Substitutions in an antibody against a Bacteroidota acylphosphatase

The target is an acylphosphatase from Bacteroidota: MEHINITISGRVQGVWFRKYTQTQAIKLGIKGFVKNLPDGSVYAEAEAEQPILDRFIAWCYVGSPLSSVKEVKWEQGDVQHFSAFEIR

The starting antibody Fv, with heavy (HC) and light (LC) chains each numbered sequentially: VH: EVQLVESGGGLVQPGGSLRLSCAASGFDEDFSIMHWVRQAPGKGLEWVAAIVYSGGNTYYADSVKGRFTISADTSKNTAYLQMNSLRAEDTAVYYCSRFTGLLTFGVWGQGTLVTVSS VL: DIQMTQSPSSLSASVGDRVTITCRASQDKLRHFAWYQQKPGKAPKLLIYSTSYLASGVPSRFSGSRSGTDFTLTISSLQPEDFATYYCQQMQPLRLTFGQGTKVEIK

Modelled complex:
């Protein structure tokens, strides 16, 4: 069980990014959340085993169909034991 | 079975141009990120460029920025590397590789040799 | 950018030996990490993904581990087909770096 904090920048708000992120997370069995930040980026926290998190990170570079992802940054965080994957 | 085939390598003079192709077949994933990785004779592996097929975002190593352009034709499952202003230090075997959902190069082509020499 | 320092640059070993190859990342953040094997004239072959998971068809004598910024590939009992050059690889962001390589030669 690992925890990652992810920041996704580019044209990523107003393009259904959070909904597509939630759909991918549920498909992969990932718990956590996704939200918009005031600076125009999208922020997520995700918990799963490392290979599952690697698949999620790979998807973040692709993004939603109308998005244009410029950069994905991620780092390890402390496990929070999320029970679902929420849009916040 | 996924296969990658590079083509377009050859001998070119400094300052010249070449276009490499990487034809892919046998996909079973929903998304793809294609990469070029090169290896100079007797040297290690060096990442060169990447393209995300959906959306067309591109990424380059500093050593090739401004000179190389990666592109893709998703209808033909083919990635390209346009190499301009070639230098002797660009001499290498160029591999294409498909990035899997595991953030790794699980599938490699056989390589195509580019020689930049007077 | 994250730099990878791979050591040793080469080693000589006998069949049956335990071999350890290390890559050190320049930063202490958790990273995706992979190991590749390359034989002369061939493309690299994936051995280990996500730090410690064996790729399909890779023998169990190969293992990967991490301690802090040090990532280790271990071959528990070297076989004749294992004489090759080994590369580590990391990715964060979508800029990839390889270690310089380790050539494993017959003693």
């Amino acid at each position: 069980m690992e925890h990652i904090n992810i920041t996704i920048s580019g044209r990523v708000q107003g393009v259904w990014f959070r909904k597509y992120t939630q759909t991918q997370a549920i498909k992969l069995g990932i718990k956590g959340f996704v939200k918009n930040l005031p600076d125009g980026s999208v922020y997520a926290e995700a918990e799963a085993e490392q290979p599952i998190l690697d698949r999620f990170i790979a998807w973040c570079y692709v993004g939603s169909p109308l998005s244009s992802v410029k950069e994905v940054k991620w780092e390890q965080g402390d496990v929070q034991h999320f029970s679902a994957f929420e849009i916040r | 079975e996924v296969q990658l085939v590079e083509s377009g390598g050859g001998l070119v003079q400094p300052g010249g141009s070449l276009r490499l192709s990487c034809a892919a077949s046998g996909f079973d994933e929903d998304f793809s990120i294609m990469h070029w990785v090169r290896q100079a004779p007797g040297k290690g592996l060096e990442w060169v460029a990447a393209i995300v097929y959906s959306g067309g975002n591109t990424y380059y190593a500093d050593s090739v920025k401004g000179r190389f352009t990666i592109s893709a034709d998703t209808s033909k499952n083919t990635a390209y590397l346009q190499m301009n202003s070639l230098r002797a230090e660009d001499t290498a075997v160029y591999y294409c590789s498909r990035f899997t959902g595991l953030l790794t190069f699980g599938v490699w082509g056989q390589g195509t040799l580019v020689t930049v020499s007077s | 950018d994250i730099q990878m320092t791979q050591s040793p640059s080469s080693l000589s070993a006998s069949v049956g030996d335990r071999v350890t190859i290390t890559c050190r990342a320049s930063q202490d953040k958790l990273r995706h990490f992979a190991w590749y094997q390359q034989k002369p004239g061939k493309a690299p072959k994936l051995l280990i993904y996500s730090t410690s998971y064996l790729a399909s068809g890779v023998p169990s004598r190969f293992s990967g581990s991490r301690s802090g910024t040090d990532f280790t590939l271990t071959i528990s009992s070297l076989q004749p087909e294992d004489f090759a050059t080994y590369y580590c690889q990391q990715m964060q962001p979508l800029r990839l770096t390889f270690g310089q390589g380790t050539k494993v030669e017959i003693k």

All structures and binding effects here were computed, not measured.

The first design carried HC L103M + LC H32E + LC S50K + LC Q92F. HC L103 had rested against target D54, I57 and A58, LC H32 and LC S50 had hydrogen-bonded to target D54, and LC Q92 to the backbone of target W74. Predicted association was strongly disfavored relative to the starting antibody, which remained the reference. No reliable binding arrangement emerged. Glutamate beside D54 may have been repelled, but the substitutions could not be separated.

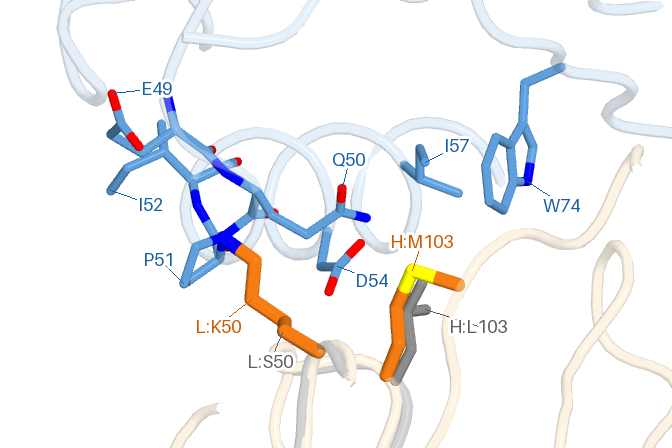
LC S50K and HC L103M overlaid on the earlier pose near target Q50, D54 and I57, with old side chains gray, new ones orange and target residues blue. Here and below, any dashes link polar atoms that lie close in one sampled model; a bond that most other predictions lack is treated as absent in the text.

LC L94D replaced a CDR-L3 leucine that lay against target Y61 and hydrogen-bonded to it through the backbone. There was reason to expect stronger binding, and this became the reference. The aspartate only grazed Y61, and LC Q92 let go of target W74, but HC Y59, LC M91 and LC P93 gained contact with target Y61, W74 and K73, respectively. The benefit probably came from neighbors resettling.

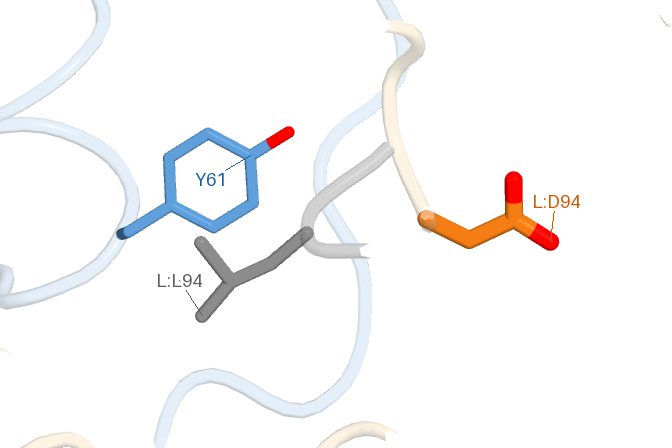
LC L94D beside target Y61.

Next came HC I33Y + HC L102Y + LC P93N. HC I33 had hardly reached target Y61, HC L102 touched target P51, and LC P93 met target Y61, K73 and W74. The modelled interaction was reinforced, and all three were kept. HC Y33 lay against target A58 and Y61 and hydrogen-bonded to the A58 backbone, HC Y102 spanned target P51 and R55, and LC N93 bonded to the W74 backbone. Larger rings and added polar groups plausibly shared the credit.

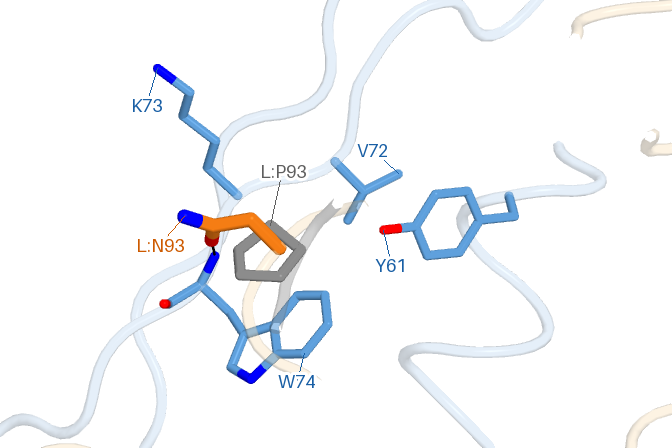
LC P93N with target Y61, V72, K73 and W74.

HC F31I changed a CDR-H1 phenylalanine that by then had no lasting target contact. According to the prediction, the binder was no better or worse at holding the target, so the reference stood. Isoleucine also stayed clear, which likely explains the indifference.

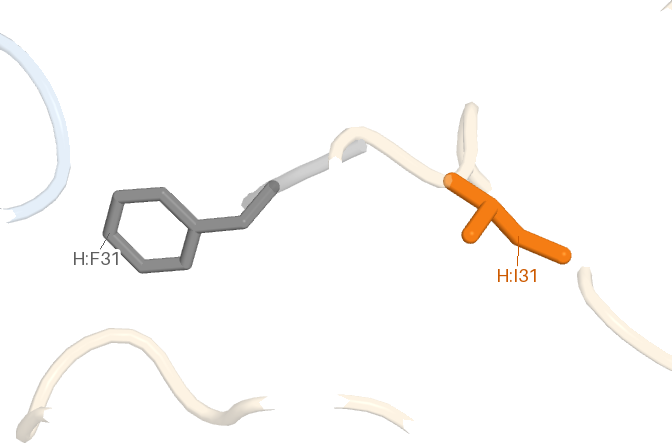
HC F31I, with the old binder overlaid on the new pose and no target residue close enough to draw.

In HC G55Q + HC G101N + LC N93L, the old HC G55 had brushed target S68, HC G101 shared a backbone hydrogen bond with target R55, and LC N93 bonded to target Y61 and W74. Computed association was heavily disfavored, and the design was dropped. HC Q55 reached target V62 and S64, and HC N101 kept the backbone bond. LC L93, however, retained only contact with target K73, and the lost hydrogen bonds may have outweighed the gains.

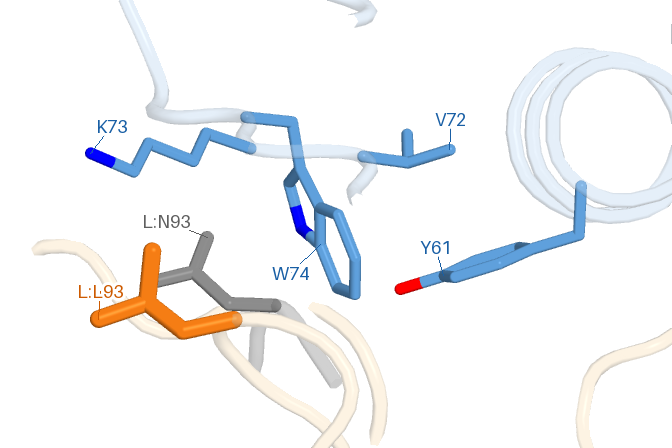
LC N93L with target Y61, K73 and W74.

LC H32K + LC T51Y + LC Q92L altered residues that hydrogen-bonded to the target: LC H32 to D54 and W74, LC T51 to Q50, and LC Q92 to the W74 backbone. Binding was expected to be weaker, leaving the reference in place. LC K32 formed a salt bridge with D54, but LC Y51 and LC L92 lost their predecessors' bonds, and LC R31 lost its salt bridge to target E2. The new charge pair apparently could not compensate.

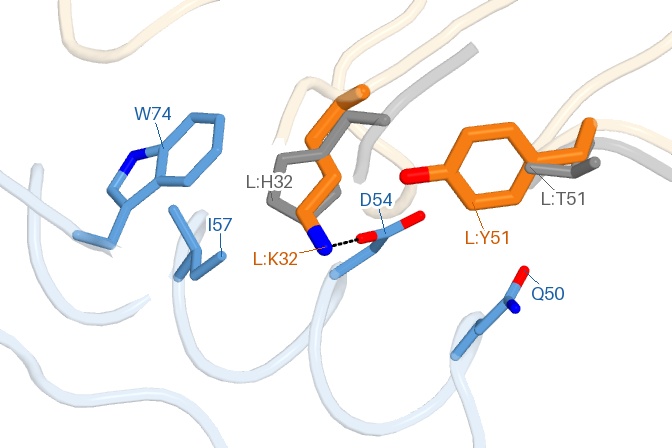
LC H32K and LC T51Y near target Q50, D54, I57 and W74.

HC G55S + LC L96V changed a CDR-H2 glycine that skimmed target S68 and a CDR-L3 leucine with no persistent contact. The predicted interaction was strengthened, making this the reference. The serine just reached target S67 and the valine stayed off the target, while HC N57 gained a hydrogen bond to target K70. The direct contacts do not explain the gain.

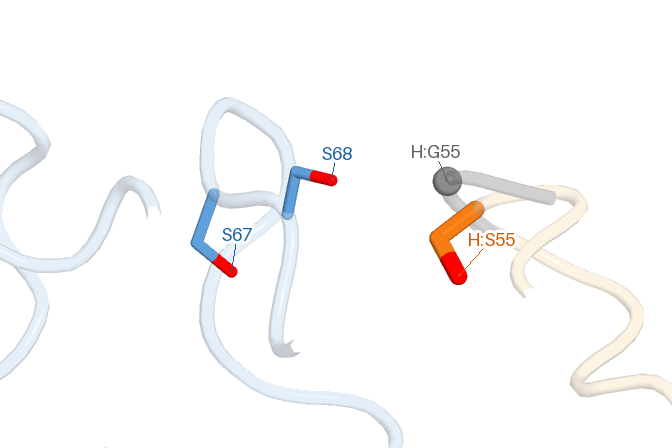
HC G55S near target S67 and S68.

LC K29I removed a CDR-L1 lysine that formed a salt bridge with target E75. The prediction made the binder worse at holding the target, and lysine was retained. Isoleucine scarcely met target Q76, and nearby light-chain hydrogen bonds to target Q50 and D54 disappeared. Losing the charge pair may have unsettled the loop.

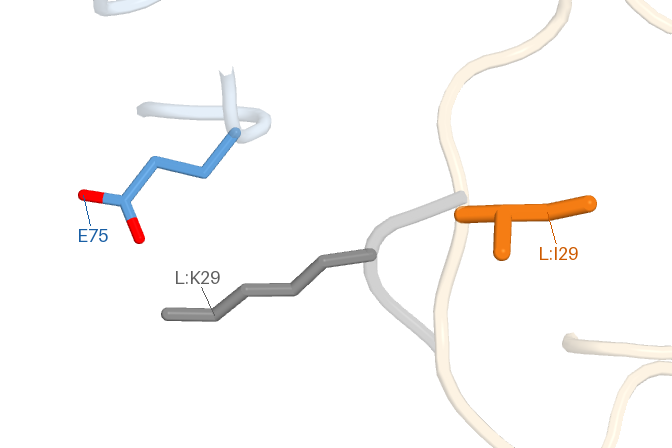
LC K29I beside target E75.

Another design combined HC S32N + HC G101A + LC Y49G + LC Y53H. HC S32 had grazed target V62, HC G101 bonded to the target R55 backbone, framework LC Y49 brushed target P51, and LC Y53 leaned on P51. Modelled association fell far below the reference, which stayed. HC N32 and LC H53 kept similar contacts, but HC A101 lost the backbone bond, LC G49 left P51, and HC N57 lost bonds to target S68 and K70. The damage seemed spread across the interface.

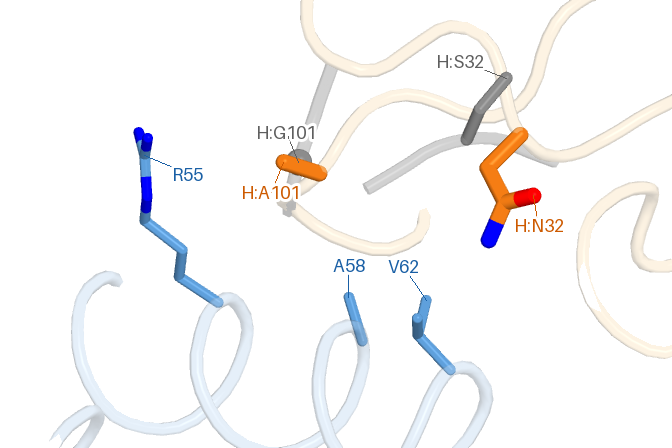
HC G101A and HC S32N near target R55, A58 and V62.

HC S55R + HC L103T replaced the serine skimming target S67 and the CDR-H3 leucine seated on target D54, I57 and A58. Much weaker binding was expected, and neither was kept. The arginine reached target V62 through P65, but the threonine made no lasting contact, the antibody shifted, and HC Y33 came away from A58 and Y61. Either the arginine's bulk or the loss of a hydrophobic anchor could have displaced it.

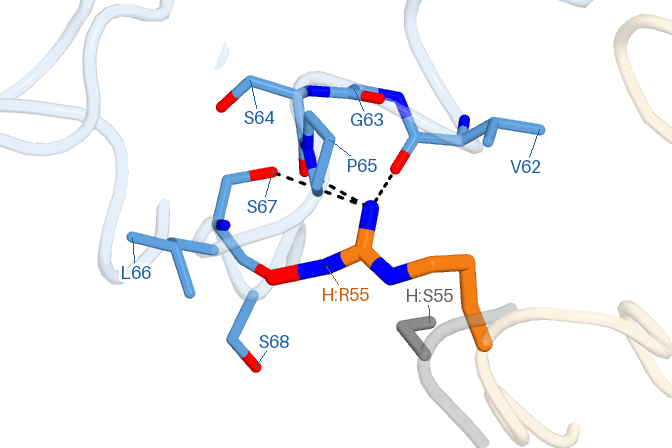
HC S55R along target V62 to S68.

HC V52L + HC N57S + LC A55Q + LC Q92K followed. HC V52 had touched target V62, HC N57 hydrogen-bonded to target S68, V69 and K70, LC A55 stood clear, and LC Q92 bonded to target W74. The computed interaction was undermined, so the reference held. HC L52 met target Y61 and LC Q55 stayed clear, while HC S57 kept only the V69 bond and LC K92 hardly met W74. The original amides probably suited these partners better.

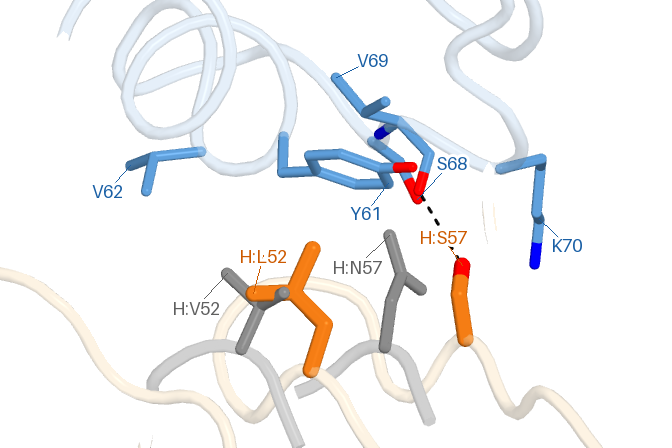
HC N57S and HC V52L with target Y61, V62, S68, V69 and K70.

LC S50Q changed a CDR-L2 serine that sat against target Q50 and P51 and hydrogen-bonded to target D54. The binder was predicted to be far worse at holding the target, and serine stayed. No dependable complex was found. Together with the earlier design containing lysine here, this suggests too little room for a long side chain.

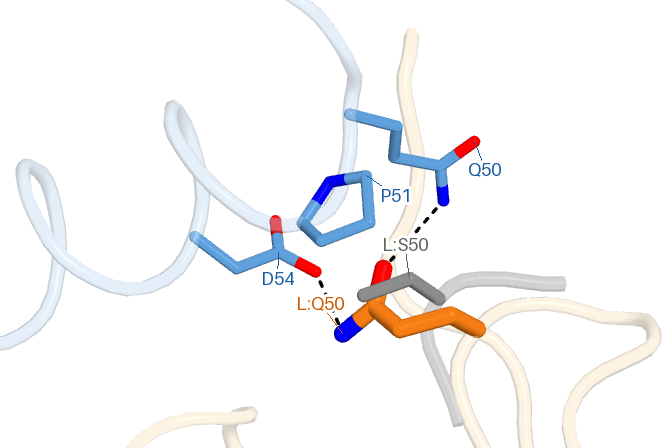
LC S50Q near target Q50, P51 and D54.

HC G101N, now alone, replaced the glycine bonded to the target R55 backbone. Predicted association was on par with the reference, which was retained. Asparagine preserved that bond, which needs no side chain, so it probably had not driven the decline of the earlier design containing it.

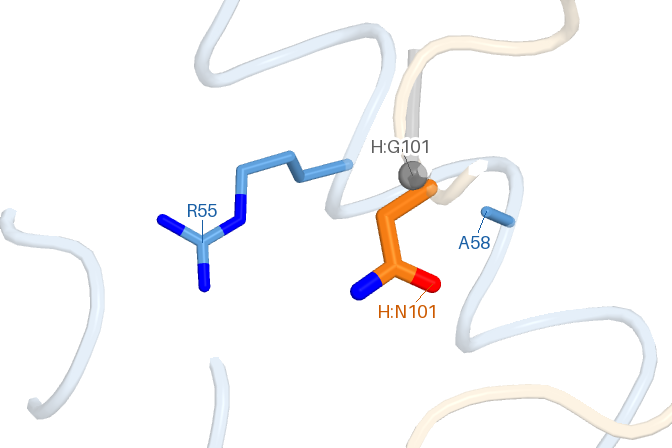
HC G101N near target R55 and A58.

In HC E29S + HC F31I + HC T58P + LC H32R, the old HC E29 and HC T58 were off the target, HC F31 touched target A58, and LC H32 hydrogen-bonded to target D54. Binding was expected to strengthen, and this became the reference. The new heavy-chain residues made no lasting contacts. LC R32 formed salt bridges with target E2 and D54, lay against W74 and hydrogen-bonded to Q76. Its broad guanidinium group, bridging acids where lysine had paired only with D54, is the likeliest contributor, though it was never tested alone.

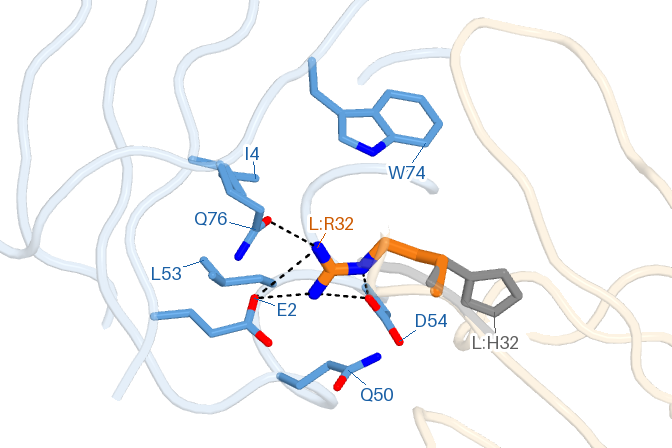
LC H32R among target E2, D54, W74 and Q76.

HC Y59L + LC F33S replaced a tyrosine that lay against target Y61 and K70 and bonded to the V69 and K70 backbone, and a phenylalanine that grazed target Q50. The modelled interaction was weakened, and the design was set aside. LC S33 still grazed Q50, but HC L59 only brushed Y61, probably for want of the ring and hydroxyl.

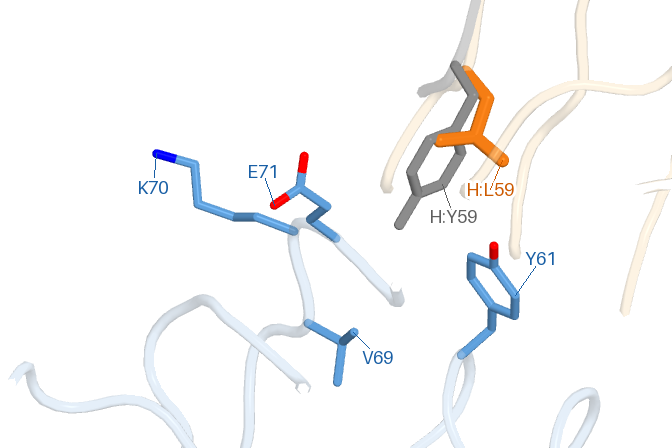
HC Y59L near target Y61, V69 and K70.

The best design, predicted to bind far better than the start, carried HC E29S + HC F31I + HC I33Y + HC G55S + HC T58P + HC L102Y + LC H32R + LC P93N + LC L94D + LC L96V: VH: EVQLVESGGGLVQPGGSLRLSCAASGFDSDISYMHWVRQAPGKGLEWVAAIVYSSGNPYYADSVKGRFTISADTSKNTAYLQMNSLRAEDTAVYYCSRFTGYLTFGVWGQGTLVTVSS VL: DIQMTQSPSSLSASVGDRVTITCRASQDKLRRFAWYQQKPGKAPKLLIYSTSYLASGVPSRFSGSRSGTDFTLTISSLQPEDFATYYCQQMQNDRVTFGQGTKVEIK

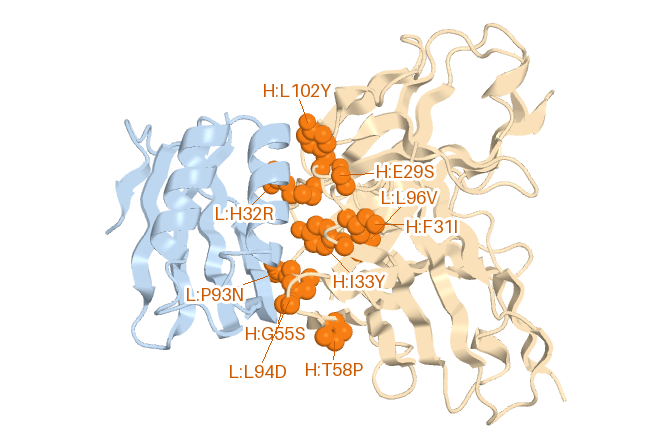
The final complex, with the target pale blue, the binder pale orange and side chains changed from the start as orange spheres.

On the target helix running from Q50 to V62, the predictions favor hydrophobic and aromatic cover: leucine at HC 103, and tyrosines at HC 33 and HC 102. Around target D54 they favor a small serine at LC 50 and an arginine at LC 32 that also reaches E2. Along the target strand from S68 to W74 they favor hydrogen-bonding side chains, namely HC N57, HC Y59, LC Q92 and LC N93. They also prefer aspartate to leucine at LC 94 and lysine to isoleucine at LC 29.

The predictions argue most directly against lengthening LC 50 or making LC 29 hydrophobic. Less certainly, since these substitutions came in groups, they disfavor an acid at LC 32, long side chains at HC 55, replacing HC L103, and trading the strand's polar partners for leucine.